Engineer: The target is a bacterial nucleotidyltransferase domain-containing protein.

Target sequence: MLTGSDQKLILELKRRVQKAAGDRLQSLVAYGSRAWGGAGPDSDLDVAAIIQGLTPELETALQEAAYQVMWDHDFSPLISLKVFDAKNFAAFQEQGFSFYRKVAREGISL

Starting minibinder: NENVVSGEAMQALLDFVEEALAHLAEVREHGLAPEVKKRFRDFMLGSYREFVRNMNKAARELASEIRMRIFREARRLNREWKRRQ

Predicted structure:
Amino acid sequence: MLTGSDQKLILELKRRVQKAAGDRLQSLVAYGSRAWGGAGPDSDLDVAAIIQGLTPELETALQEAAYQVMWDHDFSPLISLKVFDAKNFAAFQEQGFSFYRKVAREGISL
Amino acid sequence: NENVVSGEAMQALLDFVEEALAHLAEVREHGLAPEVKKRFRDFMLGSYREFVRNMNKAARELASEIRMRIFREARRLNREWKRRQ
């Protein structure tokens, strides 16, 4: 589960992602061991950003935001940010791919 | 071919790792001291921007995996340095 020490890092990540993506940010979702259990102290923070109208430039800006947060927190934890175009995410979810369904159904909205 | 890492991209990634090793050596000696961190971060960010501009999807995915491994090693070396203090 997400911890209190993770909350400060998560708030900073959300702030930077919202600034970069603005109204294009459809959702920002934690998944994986920190969201669903089994995380150790060194487990990555797995995050999915679902973006309306994703461009390479916006994806770069979002990855840079995550990197800055990681540097500011000395990589405790590392952030594994995956950025998805919202239409593509919805299409894979509808096709039944398990990752997309599980993130959509069971991810923790940040 | 967007699905193949070219020899040129592979060489660029090897050069990136070699330079990253120099930054990691500074972390071993000094931890993530402010000037060490600034130089290392500037290097990693600059390289990422070059990879996005110049590499296909397959090469960028490999670069991403390599970067995460470098970050994990930086964390490990910083923790080792702190224990020696």

Analyst: Every structure and binding outcome discussed here is a model's prediction, not a measurement.

Engineer: The first round changes the binder by R41K/L45F/R67E/F71L. What happens?

Analyst: Predicted binding is weaker. In the binder's second helix, K41 adds a hydrogen bond to target Q68, and F45 reaches target Y67. In the third helix, however, E67 loses the arginine's hydrogen bond to that tyrosine, and the smaller L71 no longer reaches it. Those losses may outweigh the gains.

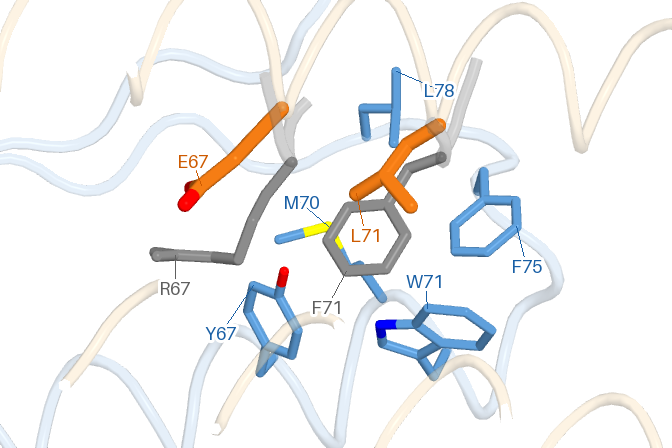
F71L and R67E near target Y67, W71 and F75, with old side chains gray, new ones orange and target residues blue. Here and below, any dashes link polar atoms that lie close in one sampled model; only those that persist from model to model count as bonds in the text.

Engineer: What about K37S/F40L/R72N/R75Y?

Analyst: It ranks far lower, and the model cannot place it reliably. Originally, binder K37 and R72 form salt bridges with target D74 and D44, F40 rests against target W71, and R75 hydrogen-bonds to the backbone of target F75. Removing so many positive charges beside acidic loops is a plausible cause.

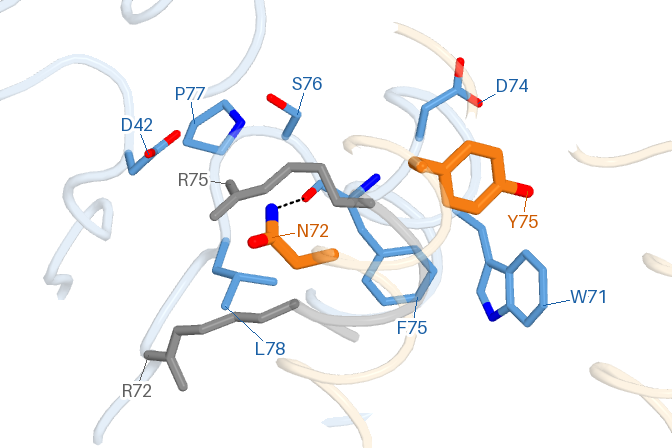
R75Y and R72N beside target D42, F75 and L78.

Engineer: And L32F/K37R/R72E/N78A?

Analyst: This is far less likely to bind, by the model, and its placement is uncertain. Binder loop residue L32 had touched target D74 and F75, while N78 only grazed D74. K37R keeps its charge, but R72E puts an acid where arginine paired with target D44, so repulsion is one suspect.

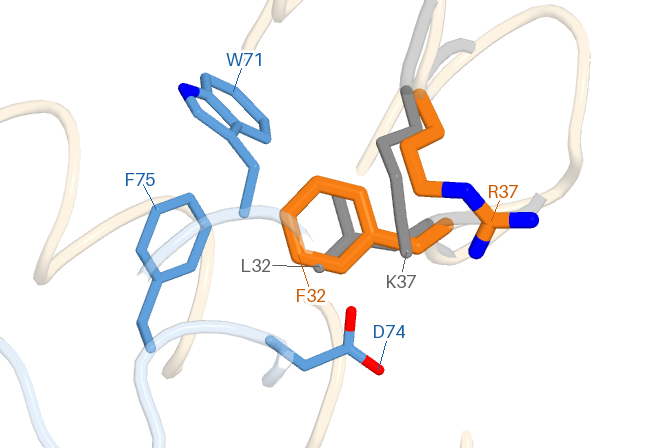
K37R and L32F near target W71, D74 and F75, laid onto the earlier design's pose.

Engineer: How does R41K/M68T fare?

Analyst: It ranks lower. Binder K41 again touches target W71 and bonds to Q68. The long M68 had lain against target L78 and S80, whereas threonine just brushes L78, and binder Y48 also loses target Q63. Reduced packing may explain the drop, though the lysine could contribute.

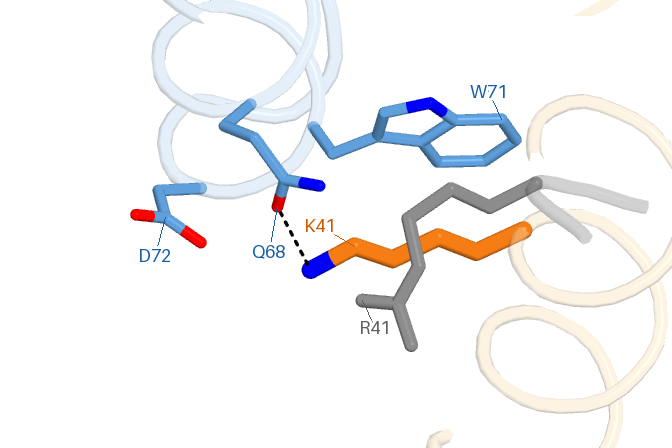
R41K beside target Q68, W71 and D72.

Engineer: What does S64D/R67Q do?

Analyst: It is predicted to strengthen binding and becomes the best design so far. Binder S64 had no lasting contact, but D64 hydrogen-bonds to target Y67. Q67 stays against that ring without the arginine's hydrogen bond, so the bond effectively moves along the third helix. A carboxylate is a good acceptor for a tyrosine hydroxyl, which may help. Binder R41 also gains a salt bridge with target D72, though Y48 loses target Q63 and E64.

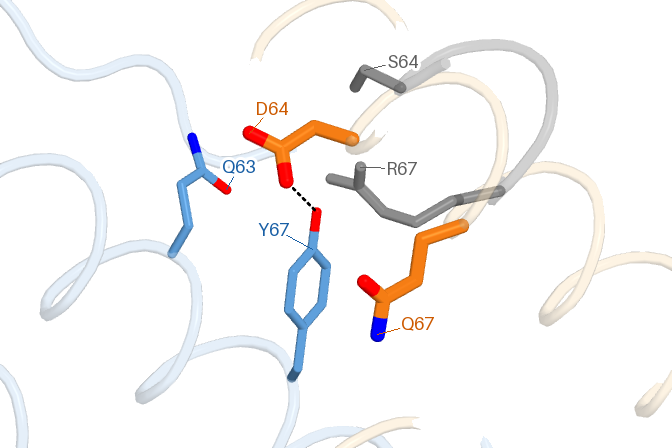
R67Q and S64D near target Q63 and Y67.

Engineer: With those carried forward, what comes of L45A/R49Y?

Analyst: Predicted binding is about the same, so neither change is kept. Binder position 45 loses target Q68 and W71, and position 49 loses Y67 and its salt bridge with E64. New contacts, from binder R41 to target Q68 and binder Y48 to target Q63 and Y67, may compensate.

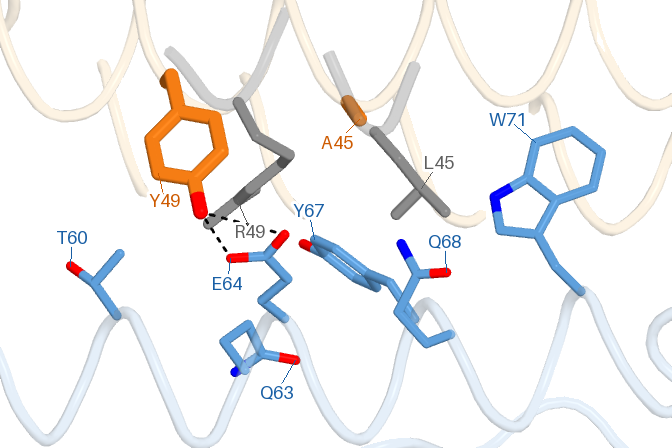
R49Y and L45A facing target E64, Y67, Q68 and W71.

Engineer: And K37L/R75V?

Analyst: Predicted binding is much weaker, with no dependable arrangement of the complex. Binder K37 and R75 had lain against target W71 and F75 respectively while hydrogen-bonding to their backbones. Leucine and valine side chains cannot supply those bonds, or K37's salt bridge with target D74. Greasiness alone seems insufficient here.

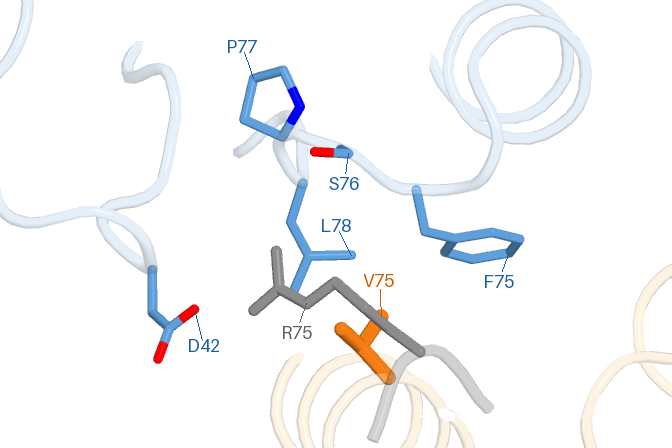
R75V beside target F75, S76 and L78.

Engineer: Next is R41E/L45F/D64P/A74V.

Analyst: That ranks far lower, and the model settles on no clear binding mode. Binder E41 reverses the charge that paired with target D72. P64 removes the acceptor for target Y67 and may distort the third helix, while V74 adds bulk where alanine met target F75. Any of these could mask the effect of F45.

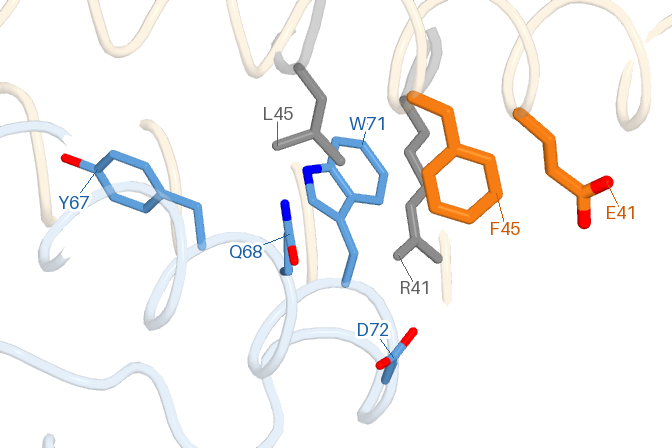
L45F and R41E near target Q68, W71 and D72, laid onto the earlier design's pose.

Engineer: How about L45D/R49D/R60I/D64S?

Analyst: By the model, it is much less likely to bind, and its position is unresolved. Binder R60 had only skimmed the target, but S64 gives up the aspartate that bonded to target Y67. Since round six tolerates losing L45 and R49, the new acids near target E64 may matter more than their removal.

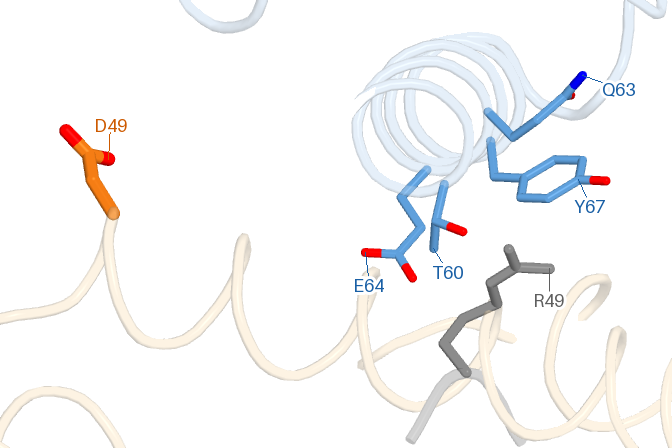
R49D near target E64 and Y67, laid onto the earlier design's pose.

Engineer: What follows from R41D/Q67P/M68F/R75K?

Analyst: The set is predicted to weaken binding greatly, leaving no trustworthy docking. Binder D41 puts an acid near target D72, and proline may bend the helix facing target Y67. A rigid ring replaces the flexible M68 beside target M70 and L78, and K75 lacks arginine's broad bonding tip. Their effects cannot be separated.

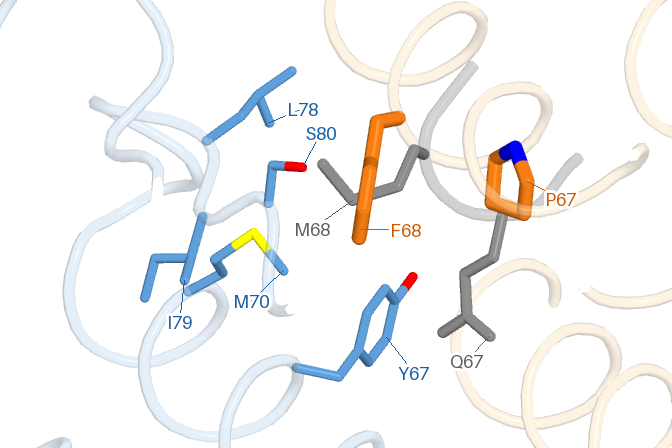
M68F and Q67P near target Y67, M70 and L78.

Engineer: And R60Y/R75S?

Analyst: It ranks much lower. Binder position 60 is marginal before and after. S75 keeps the backbone hydrogen bond and contact with target F75 but no longer reaches L78, suggesting that arginine's length matters. Binder L45 also loses target Q68 and W71.

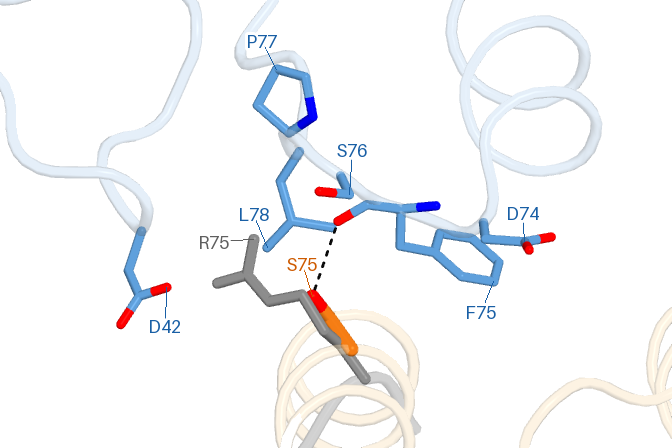
R75S beside target F75 and L78.

Engineer: What about R75T/R79Y?

Analyst: Predicted binding is far weaker. Binder T75 still touches target F75 but loses both its backbone bond and target L78. Further along the third helix, Y79 makes no persistent contact, where arginine had a salt bridge with target D42 and a hydrogen bond to S76. The hold on these loops probably suffers from both changes.

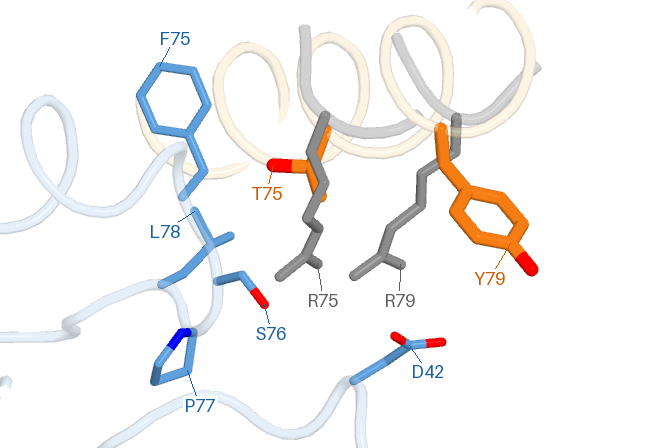
R75T and R79Y near target D42, F75, S76 and L78.

Engineer: How does R41L/R49H/D64Q/M68S do?

Analyst: It is far less likely to bind, by the model. Binder L41 touches target Y67 and W71 but cannot pair with D72. H49 loses the salt bridge to target E64, Q64 loses the bond to target Y67, and S68 hardly reaches target L78. The binder shifts, taking F40 and M44 off target W71, perhaps because several supports go together.

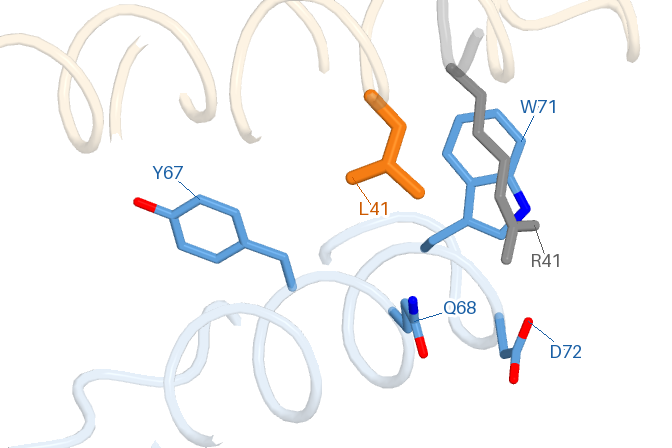
R41L near target Y67, W71 and D72.

Engineer: Now L45F/Y48H/V52S/Q67I?

Analyst: Predicted binding is stronger, making this the best design so far. Binder F45 spans target E64, Y67, Q68 and W71, where leucine met only the last two. Binder positions 48 and 52 had no stable contacts. Now H48 lies along target T60, Q63, E64 and Y67 and hydrogen-bonds to E64, while S52 hydrogen-bonds to T60. Binder I67 keeps the contact with target Y67.

Matching a ring to the target helix's aromatic part and polar groups to its polar part plausibly outweighs the lost salt bridges from binder R41 and R53. No single change earns the credit, and L45F also appears in two lower-ranked sets.

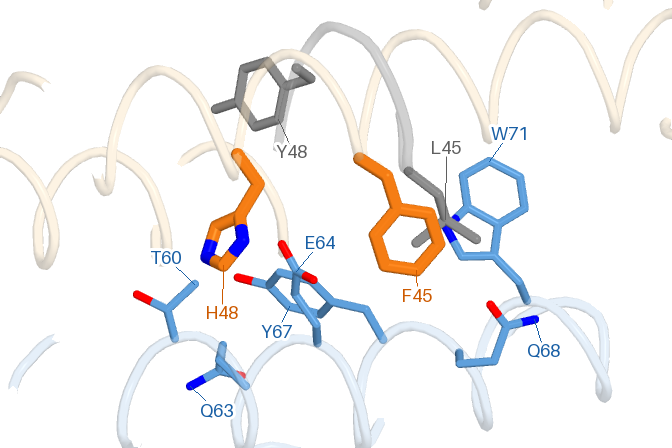
L45F and Y48H along target T60, E64, Y67 and W71.

Engineer: Building on that design, what does F40P/R49E/R60Q/R79K do?

Analyst: It ranks far lower. Binder K79 keeps the salt bridge with target D42 but loses S76, and Q60 gains a hydrogen bond to target E59. E49 trades its pairing with target E64 for a like charge near E57. The binder moves, and positions 40, 41 and 44 all leave target W71, possibly because proline disturbs their helix.

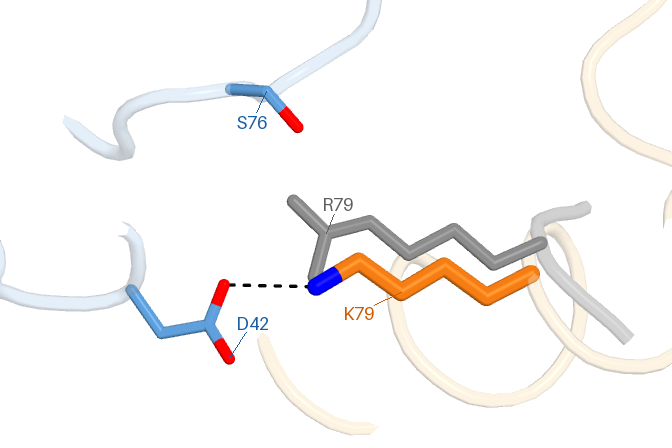
R79K beside target D42 and S76.

Engineer: And L32F/F40H/R41K/R60P?

Analyst: It is predicted to weaken binding sharply. Binder F32, H40 and K41 keep their predecessors' partners, and position 60 loses only glancing contacts, so these explain little. Elsewhere, binder H48 loses packing with target T60 and E64, and S52 loses its bond to T60. Proline in the third helix might unsettle that end of the interface.

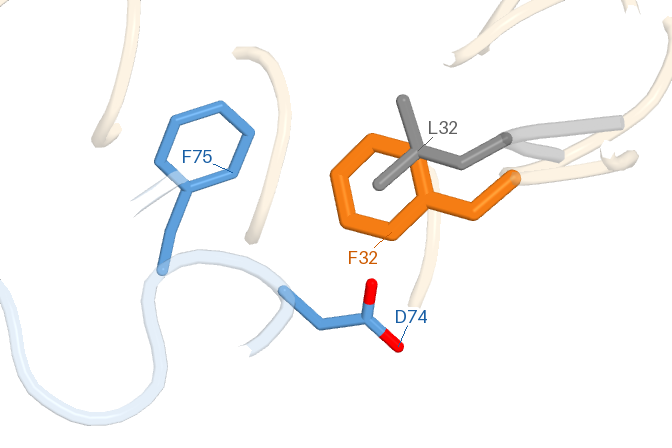
L32F beside target D74 and F75.

Engineer: What about F45Y/E65T?

Analyst: The ranking is essentially unchanged, so these changes are not kept. Binder Y45 hydrogen-bonds to target Q68 and the backbone of E64 but gives up Y67 and W71, apparently an even trade. Binder position 65 only loses a faint touch on target K82.

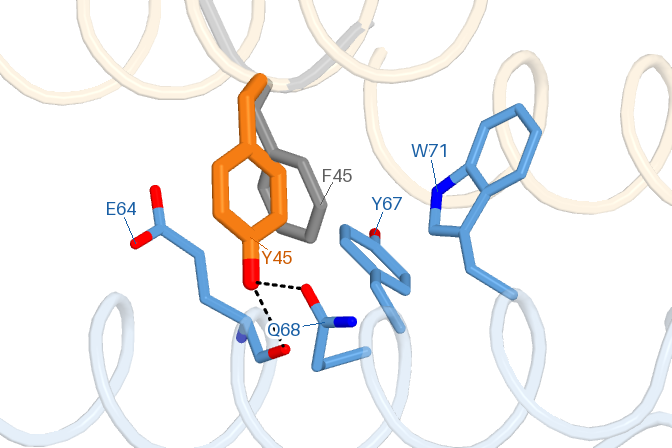
F45Y near target E64, Y67, Q68 and W71.

Engineer: Which design is best overall?

Analyst: The one from round fourteen, which carries L45F/Y48H/V52S/S64D/R67I relative to the start. It ranks far higher than the starting design, and the model is confident in its interface.

Final sequence: NENVVSGEAMQALLDFVEEALAHLAEVREHGLAPEVKKRFRDFMFGSHREFSRNMNKAARELADEIIMRIFREARRLNREWKRRQ

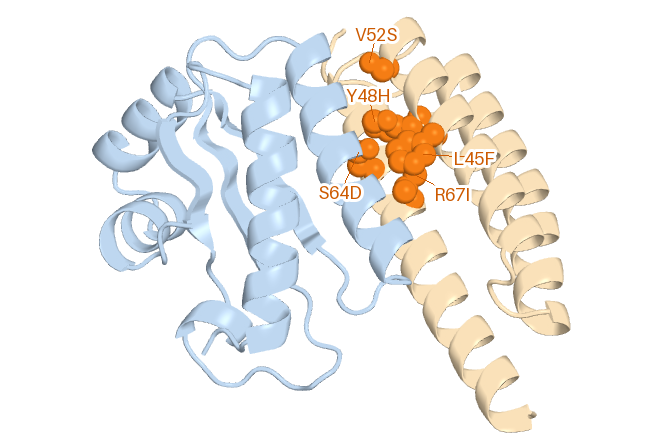
The whole final complex, with the target pale blue, the binder pale orange and side chains that differ from the start as orange spheres.

Engineer: What does this target want from a binder?

Analyst: The predictions favor covering its aromatic residues and placing polar partners around them. Target W71 is enclosed by binder K37, F40, R41, M44, F45 and F71. Target Y67 takes nonpolar contact from binder F45, I67 and F71, and a hydrogen bond from D64. The polar stretch at target T60 and E64 suits hydrogen-bonding side chains such as binder S52 and H48.

At the target's loops, the predictions favor long, positive side chains: binder K37 for target D74, R72 for D44, R79 for D42, and R75 for F75 and L78. Every set that replaces R75 ranks far lower, although it never changes alone.

The lower-ranked sets argue against prolines in the binder's helices, acids at binder positions 41, 49 and 72, and short side chains at 68 and 75. Because changes always come in groups, these are inferred preferences rather than proven effects of single residues.